# Fitting a nanobody to a VRR-Nuc domain protein

The starting design is a nanobody that sits against a mostly helical surface of its target, a VRR-Nuc domain protein, using its three binding loops (CDR1, CDR2 and CDR3) and part of its framework.

Target sequence: MNMITADLTRAEQAREKFILAWSEKELQDHIVGVARALGFMAYHTHDSRRSEPGYPDLHLVHPVRGVSLFRELKSHKGRISPDQRKWGAALTAAGFDFDYWRPADVVSGRFLAELQGKGTR

Starting nanobody: QVQLQESGGGLVQAGGSLRLSCAASRSIDSFLFMNWYRQPPGMQRELVATITRFGSTFYADSVKGRFTISRDRARNTVYLQMNSLKPEDTGVYYCNASLGLRGSDGNEDYWGQGTQVTVSS

The predicted pose of the binder on its target:
Amino acid sequence: MNMITADLTRAEQAREKFILAWSEKELQDHIVGVARALGFMAYHTHDSRRSEPGYPDLHLVHPVRGVSLFRELKSHKGRISPDQRKWGAALTAAGFDFDYWRPADVVSGRFLAELQGKGTR
Amino acid sequence: QVQLQESGGGLVQAGGSLRLSCAASRSIDSFLFMNWYRQPPGMQRELVATITRFGSTFYADSVKGRFTISRDRARNTVYLQMNSLKPEDTGVYYCNASLGLRGSDGNEDYWGQGTQVTVSS
């Protein structure tokens, strides 16, 4: 699709694959750490069995900027459950900023752009 | 405006060790990735090691087991401990700080001026 392949060296390609292989927990640790460094308060569910099925893993609030983000974190190939889709649609329809983040969003820079308010909806 | 200053390079015999330092002019926690690259004589610059915001480390195959990337947050410094050095490790070593892996329009990719490492047989 993209006519221009990234001019990544072998080691840089391997680094991308290393990040893509992050578990959901590794992804969460990275995202929460970055968000807090940027001034967000971060809430994540500790035990999903005690939460409403499909409720987003992560709620980020920047009290100074007045920004609220709901994000469902998935591993690279993690499936989105019907309950997660239902919650996501409901939050979006209610006007909240909801999306999914995967390790690919770290590689591309999309997650950071959304934290900074520069991403597309 | 971030300045990165490498130090610790020099001439060393094969089998020897060097420790490179990269001092940053602002908190290294401002970046998602801190990297070491090297440019061997007459060759293109290549990735050597990466340390992520949450402390995960990646190494190019050519240096695994011999090099260790680390950081000192209090001193805003990233290190590269290079052991069992080989003549093929000869080159200019660059510190790099980034918010992405693929160079975004945000221009958050910063480079030091480099430090020469020469490994003699």

Residues are numbered sequentially along each chain, not by an antibody scheme. Every structure here is modeled, and every verdict on binding is a prediction drawn from that model, not a measurement.

The target's Arg15 lies amid the interface, hydrogen-bonded to the binder's Asn35 and Thr50 and flanked by its Leu47, Phe58 and Leu101. Nearby, framework Tyr37 hydrogen-bonds to target Glu12. In CDR1, Leu32 rests on target Val34 and Phe33 on target Ile19. All mutations are in the binder, and each variant is built on the running best, initially this design.

## Phe58Tyr

Phe58, in CDR2, lies against target Ala11, Ala14, Arg15 and Phe18. What does adding a hydroxyl to its ring do?

The mutation is computed to be strongly unfavorable, and the starting design stays. The model cannot place the variant reliably, so the reason is conjecture: a polar hydroxyl may be hard to accommodate against this largely nonpolar patch.

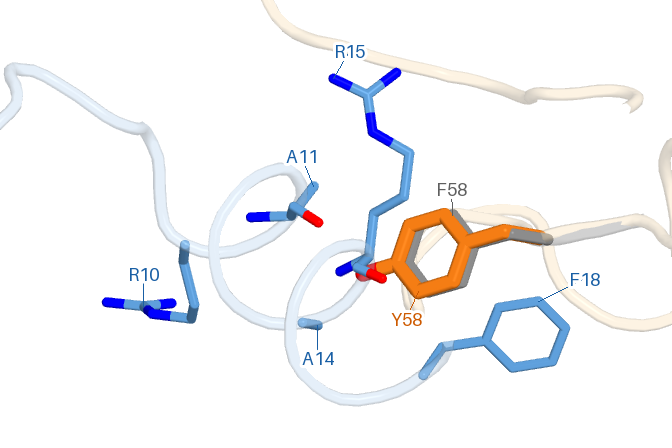
Phe58Tyr is overlaid on the earlier pose near target Ala11, Ala14, Arg15 and Phe18, with the old side chain gray, the new one orange and target residues blue. Throughout, dashed lines are the polar contacts of just the one model drawn; the text follows the consensus of the predictions, so the two can differ.

## Phe54Ile and Arg102Pro

Binder Phe54 touches target Trp22 and His30, while Arg102 in CDR3 forms a salt bridge with target Glu16. How does the design fare with isoleucine and proline there?

The pair is computed to be favorable and enters the running best. Ile54 meets target Asp29 and His30, and Pro102 only grazes target Glu12 and Arg15. Further along CDR3, Ser104 now touches target Ser108, while Asp105 makes a backbone-to-backbone hydrogen bond with that serine and rests on target Gly109. Proline restricts the backbone and may steer the loop toward these contacts, though neither mutation is tested alone.

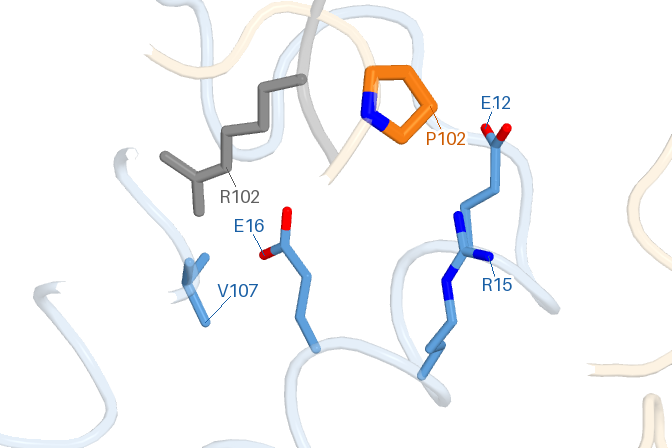
Arg102Pro is shown with target Glu12, Arg15, Glu16 and Val107.

## Asp105Glu

Binder Asp105 holds the backbone of target Ser108 and lies on target Gly109. Does it matter if the side chain grows by one carbon and keeps its charge?

It does: the change is computed to be favorable and is carried forward. Glu105 keeps those contacts and also reaches target Ala113. With the charge unchanged, the extra reach is the likely benefit.

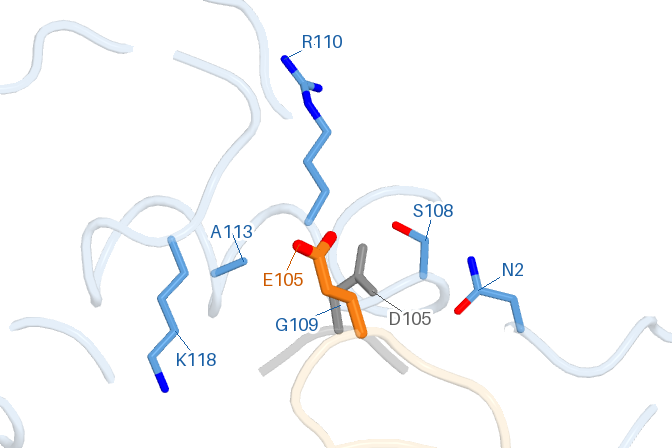
Asp105Glu appears beside target Ser108, Gly109 and Ala113.

## Thr50Asp, Ile54Leu, Ser56Asn and Phe58Tyr

In CDR2, Thr50 hydrogen-bonds to target Arg15, Ile54 touches target Asp29 and His30, Ser56 brushes target Phe18 and Trp22, and Phe58 covers target Ala14, Arg15 and Phe18. What happens when all four change?

This variant is computed to be highly unfavorable and is dropped. Asp50 forms a salt bridge with target Arg15, but the nanobody shifts, Tyr58 moves to target Arg10 and Ala11, and binder Tyr37 loses its hydrogen bonds to target Glu12 and Arg15. Phe58Tyr is a suspect, given its effect alone, although the others may contribute.

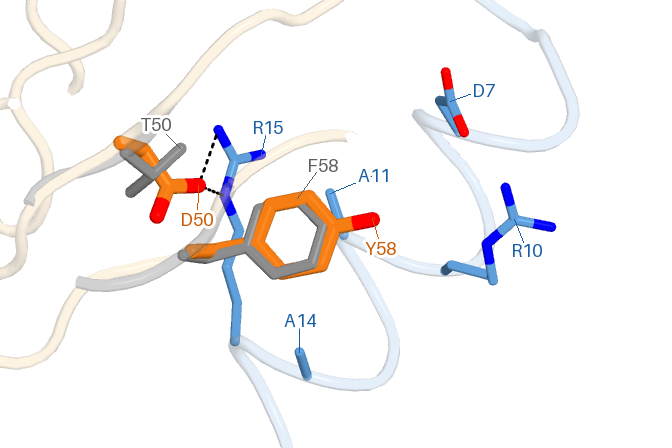
Phe58Tyr and Thr50Asp are shown near target Arg10, Ala11 and Arg15, with the old binder overlaid on the new pose.

## Arg53Pro, Ser56Gly, Leu101Ser and Gly103Ser

Binder Arg53 hydrogen-bonds to the backbone of target Gly33, and Leu101 nestles against target Arg15, Ile19 and Val107. Ser56 makes only glancing contact, and Gly103 has no lasting partner. Where do these replacements lead?

Together they are computed to be very unfavorable, so the running best stands. In a shifted pose, Pro53 meets target His30, and Ser101 hydrogen-bonds to target Glu16 while keeping only Val107 of its former partners. Binder Glu105 loses its backbone bond. Removing leucine's nonpolar bulk plausibly accounts for some of the cost.

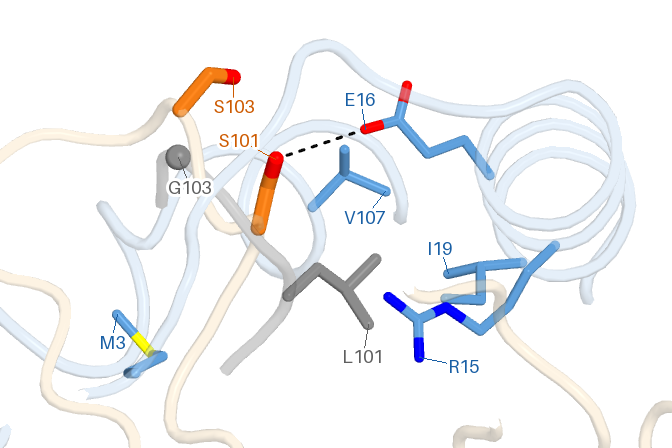
Leu101Ser and Gly103Ser are drawn with target Arg15, Glu16, Ile19 and Val107.

## Arg53Ser

Binder Arg53 reaches the backbone of target Gly33. Can serine, a much shorter hydrogen-bonding residue, take its place?

The swap is computed to be unfavorable, and arginine stays. Ser53 bonds to target His30 instead, which binder Phe33 now also touches, while binder Ser104 leaves target Ser108. Serine is probably too short to hold the same spot on the helix.

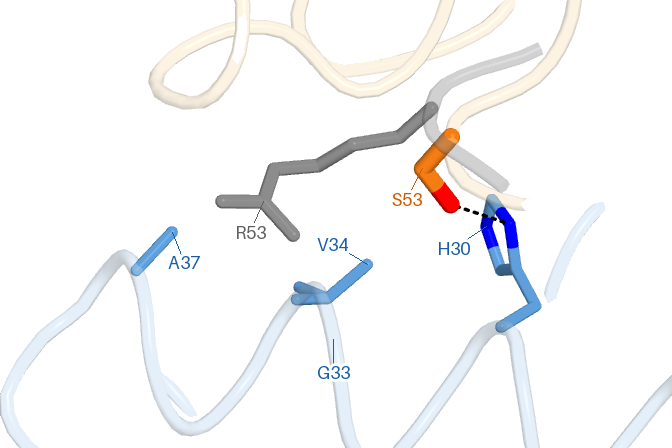
Arg53Ser is shown with target His30, Gly33, Val34 and Ala37.

## Phe58Trp and Glu105Trp

Binder Phe58 sits on target Ala14, Arg15 and Phe18, and Glu105 on target Ser108, Gly109 and Ala113. What does tryptophan do at both sites?

The result is computed to be strongly unfavorable, and neither is kept. Trp58 retains its patch and adds target Ala11, but Trp105 finds no stable contact, and target Arg15 loses binder Tyr37 and Leu101. The bulky rings may unsettle both regions, in shares this variant cannot separate.

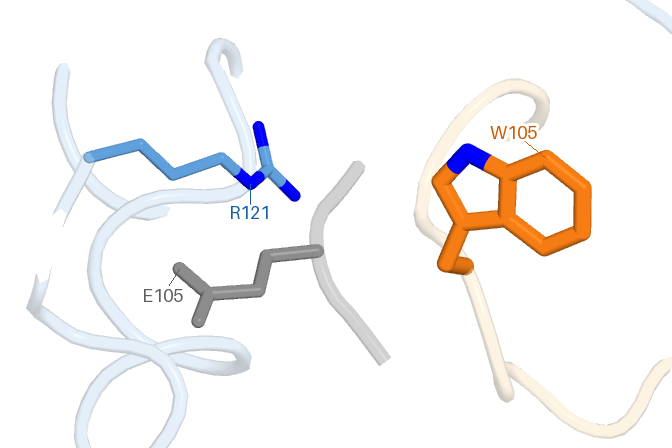
Glu105Trp is drawn with target Arg121, with the old binder overlaid on the new pose.

## Phe58Gln

The ring of binder Phe58 lies over target Ala14, Arg15 and Phe18. How does a flexible amide compare?

Glutamine is computed to be highly unfavorable, leaving the running best unchanged. No dependable pose emerges. Taken with the tyrosine result, this suggests that the patch prefers a wholly nonpolar ring.

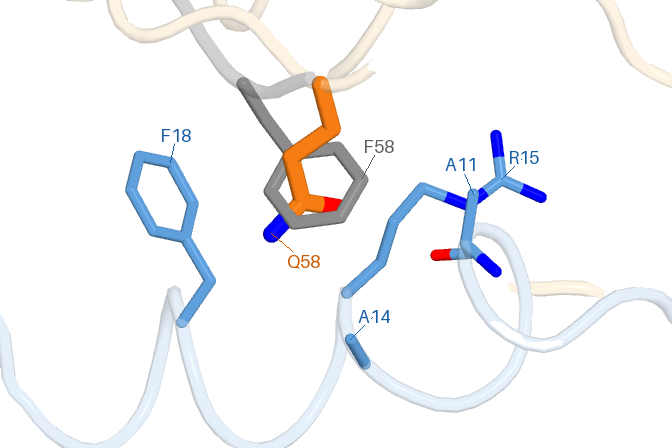
Phe58Gln appears with target Ala11, Ala14, Arg15 and Phe18.

## Phe33Ile, Ile54Val, Leu101Tyr and Gly103Pro

Binder Phe33 and Leu101 share target Ile19, with the leucine also touching target Arg15 and Val107. Ile54 meets target Asp29 and His30, and Gly103 has no regular contact. What comes of reshaping all three loops?

The combination is computed to be very unfavorable and is set aside. Its placement is too uncertain for contacts to explain why.

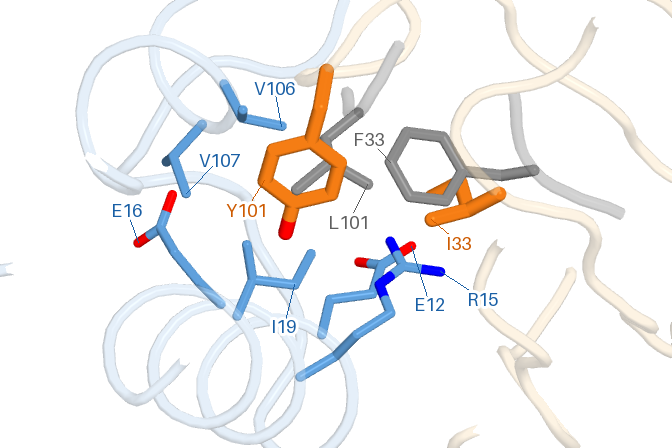
Leu101Tyr and Phe33Ile are shown with target Arg15, Ile19, Val106 and Val107.

## Thr52Ser, Ile54Ser, Glu108Arg and Asp109Glu

Binder Thr52 skims target Trp22, and Ile54 lies on target Asp29 and His30. The binder's Glu108 and Asp109 have no consistent target partners. How does this set fare?

It is computed to be favorable, and all four mutations join the running best. Ser52 settles against target Trp22, to which binder Ser56 now hydrogen-bonds, and Ser54 keeps the isoleucine's partners. Binder Phe33 gains target His30, and Arg53 packs against target Gly33. Smaller side chains may let CDR2 sit closer, though an indirect effect of the CDR3 mutations remains possible.

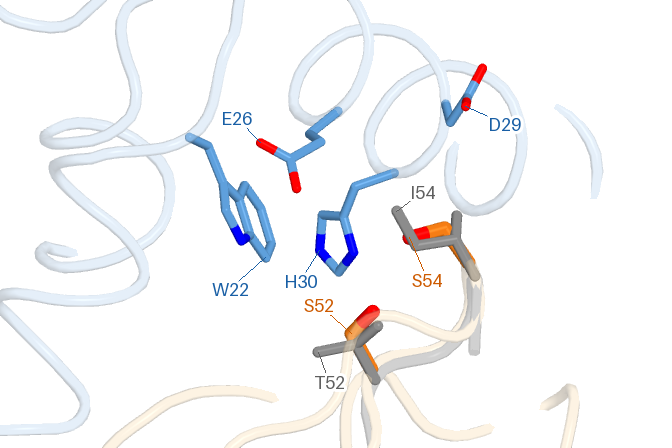
Ile54Ser and Thr52Ser appear beside target Trp22, Glu26, Asp29 and His30.

## Leu32Ile, Phe33His, Leu101His and Gly103Arg

Binder Leu32 touches target Val34, Phe33 spans target Ile19 and His30, and Leu101 covers target Arg15, Ile19 and Val107. Gly103 remains unengaged. What is the effect of these four substitutions?

They are computed to be strongly unfavorable, and none is retained. The model settles on no trustworthy arrangement. One possibility is that polar histidines make poor neighbors for the hydrocarbon side chain of target Ile19.

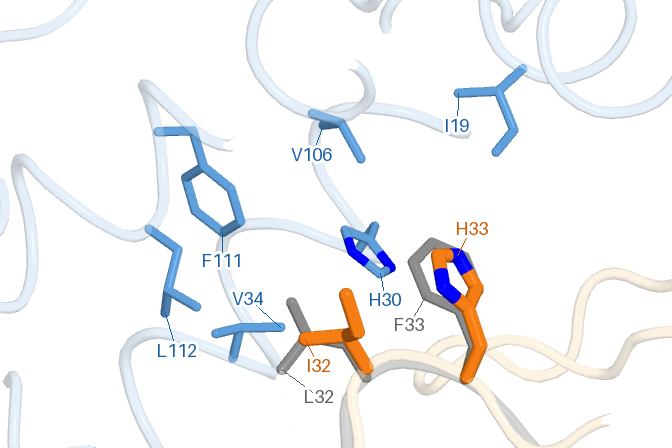
Phe33His and Leu32Ile are overlaid on the earlier pose near target Ile19, His30 and Val34.

## Gly103Asn and Ser104Tyr

Binder Gly103 has no steady partner, and Ser104 touches target Ser108. What do larger side chains bring here?

This pair is computed to be unfavorable and is not kept. Asn103 bonds to the backbone of target Ala6 and touches target Leu8, while Tyr104 spreads over target Ser108, Gly109, Leu112 and Ala113. Binder Glu105, however, loses its backbone bond and packing. The tyrosine appears to displace its neighbor, so the new contacts may cost more than they add.

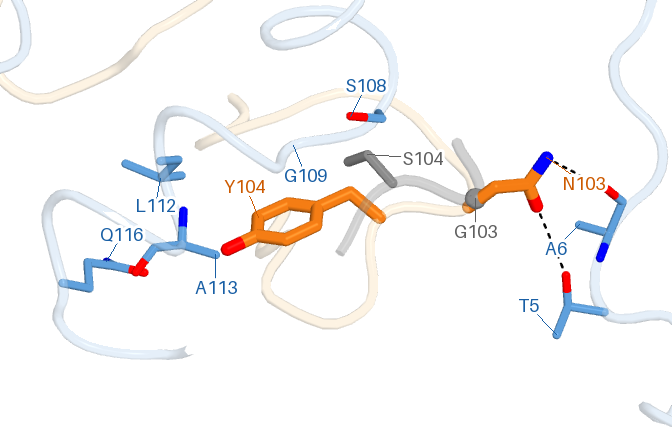
Ser104Tyr and Gly103Asn are drawn with target Ala6, Ser108, Gly109, Leu112 and Ala113.

## Ser52Ala, Gly103Lys, Ser104Asn and Glu105Phe

Binder Ser52 rests on target Trp22. Beside the unengaged Gly103, Ser104 and Glu105 both meet target Ser108, with the glutamate extending to target Gly109 and Ala113. How does the design respond to changing all four?

The variant is computed to be highly unfavorable, and the running best holds. Ala52 scarcely reaches target Trp22, and Lys103 finds no lasting partner. Asn104 bonds to the backbone of target Val107, while Phe105 gives up the glutamate's contacts for target Lys118. Binder Pro102 also leaves target Leu8, so a rearranged CDR3 may be part of the cause.

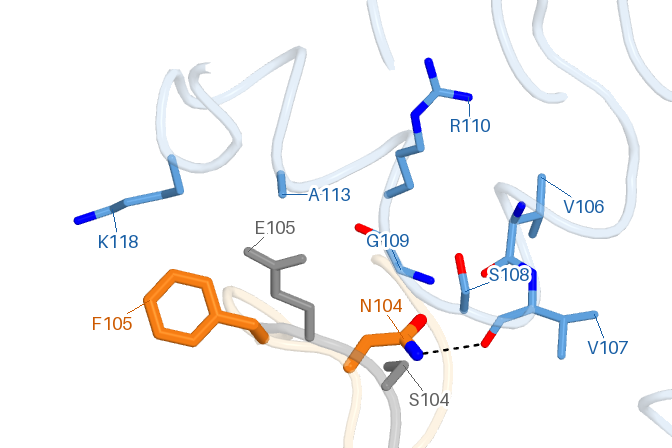
Ser104Asn and Glu105Phe are shown with target Val107, Ser108, Gly109 and Lys118.

## Phe33Ile, Ser54Arg, Gly103Arg and Glu105Leu

Binder Phe33 contacts target Ile19 and His30, Ser54 adjoins target Asp29 and His30, and Glu105 holds the target loop at Ser108. Gly103 has no fixed partner. What follows from two arginines and two branched nonpolar residues?

The set is computed to be very unfavorable and is discarded. Arg54 forms a salt bridge with target Asp29 and Leu105 preserves the backbone bond, but Ile33 and Arg103 only brush the target. The nanobody shifts, separating its Leu32, Tyr37 and Leu47 from target Val34, Glu12 and Ala11, respectively. The new charge pair apparently cannot offset these losses.

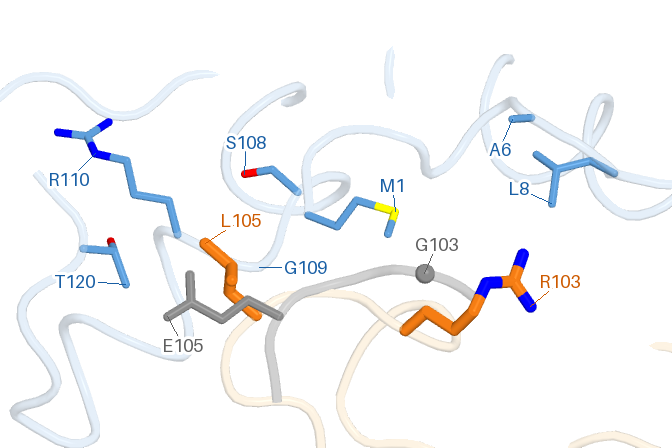
Glu105Leu and Gly103Arg appear with target Ala6, Leu8, Ser108, Gly109 and Thr120.

## Ser52Lys and Phe58Val

Binder Ser52 lies against target Trp22, and Phe58 against target Ala14, Arg15 and Phe18. What if the first grows while the second shrinks?

That exchange is computed to be strongly unfavorable and goes no further. Without a reliable pose, crowding by lysine and loss of the ring's packing are both only guesses.

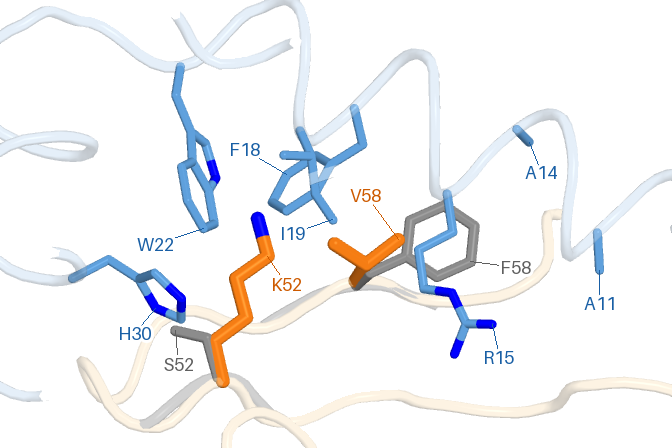
Phe58Val and Ser52Lys are overlaid on the earlier pose near target Ala14, Arg15, Phe18 and Trp22.

## Ser56Tyr and Phe58Glu

Binder Ser56 hydrogen-bonds to target Trp22, and Phe58 occupies the target patch of Ala14, Arg15 and Phe18. How do a ring at the first site and an acid at the second compare?

The two are computed to be unfavorable, so the running best remains. Tyr56 takes up target Phe18, and Glu58 forms a salt bridge with target Arg10. The pose moves, and binder Leu32, Phe33 and Tyr37 lose target Val34, His30 and Glu12, respectively. The new contacts may partly replace the phenylalanine, which would explain a milder penalty than in other variants lacking it.

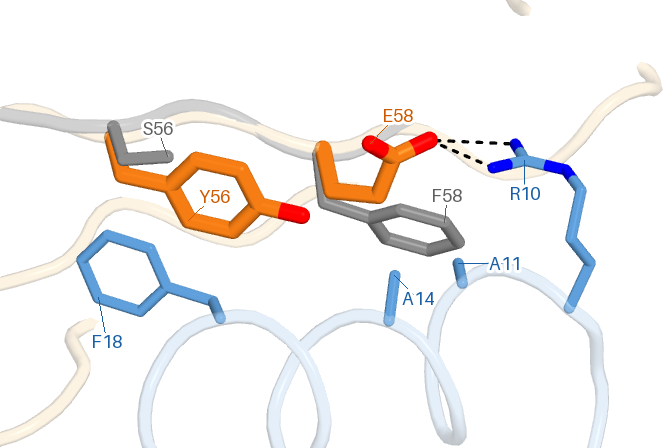
Phe58Glu and Ser56Tyr are shown near target Arg10, Ala11, Ala14 and Phe18, with the old binder overlaid on the new pose.

## The resulting design and what the target wants

The overall best design carries Thr52Ser, Phe54Ser (by way of isoleucine), Arg102Pro, Asp105Glu, Glu108Arg and Asp109Glu. It is computed to be far more favorable than the start, with a confidently modeled interface.

Final nanobody: QVQLQESGGGLVQAGGSLRLSCAASRSIDSFLFMNWYRQPPGMQRELVATISRSGSTFYADSVKGRFTISRDRARNTVYLQMNSLKPEDTGVYYCNASLGLPGSEGNREYWGQGTQVTVSS

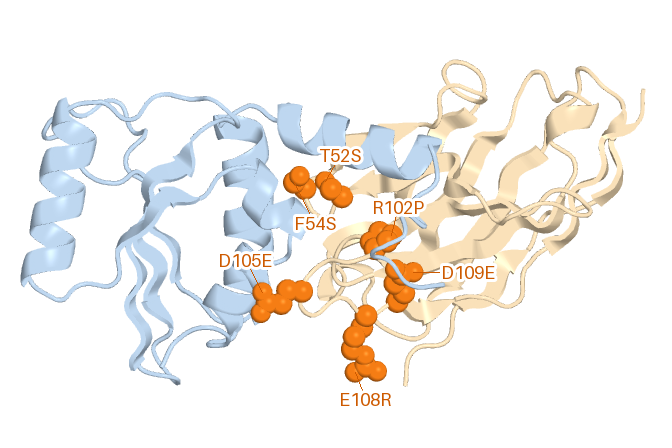
The whole final complex shows the target in pale blue, the binder in pale orange and the side chains that differ from the start as orange spheres.

The predictions favor keeping the binder's polar Asn35, Tyr37 and Thr50 around target Arg15, with nonpolar packing from Leu47, Phe58 and Leu101. The case for phenylalanine at 58 is clearest, since two single mutations test it. Support for binder Phe33 and Leu101 over target Ile19, and Leu32 on target Val34, comes from contacts and combined mutations, while binder positions 35, 37 and 47 are never varied.

In CDR2, the predictions favor Arg53 reaching the backbone of target Gly33 and, as a group, small serines at 52, 54 and 56 facing target Trp22, Asp29 and His30. In CDR3, they favor Pro102, Gly103 and Ser104 leading into Glu105, whose backbone pairs with target Ser108. Only that glutamate's benefit is isolated among the retained mutations.

They weigh against polar replacements on the nonpolar patches, bulky aromatics at binder positions 104 and 105, and new salt bridges that come with a shifted pose and the loss of established contacts.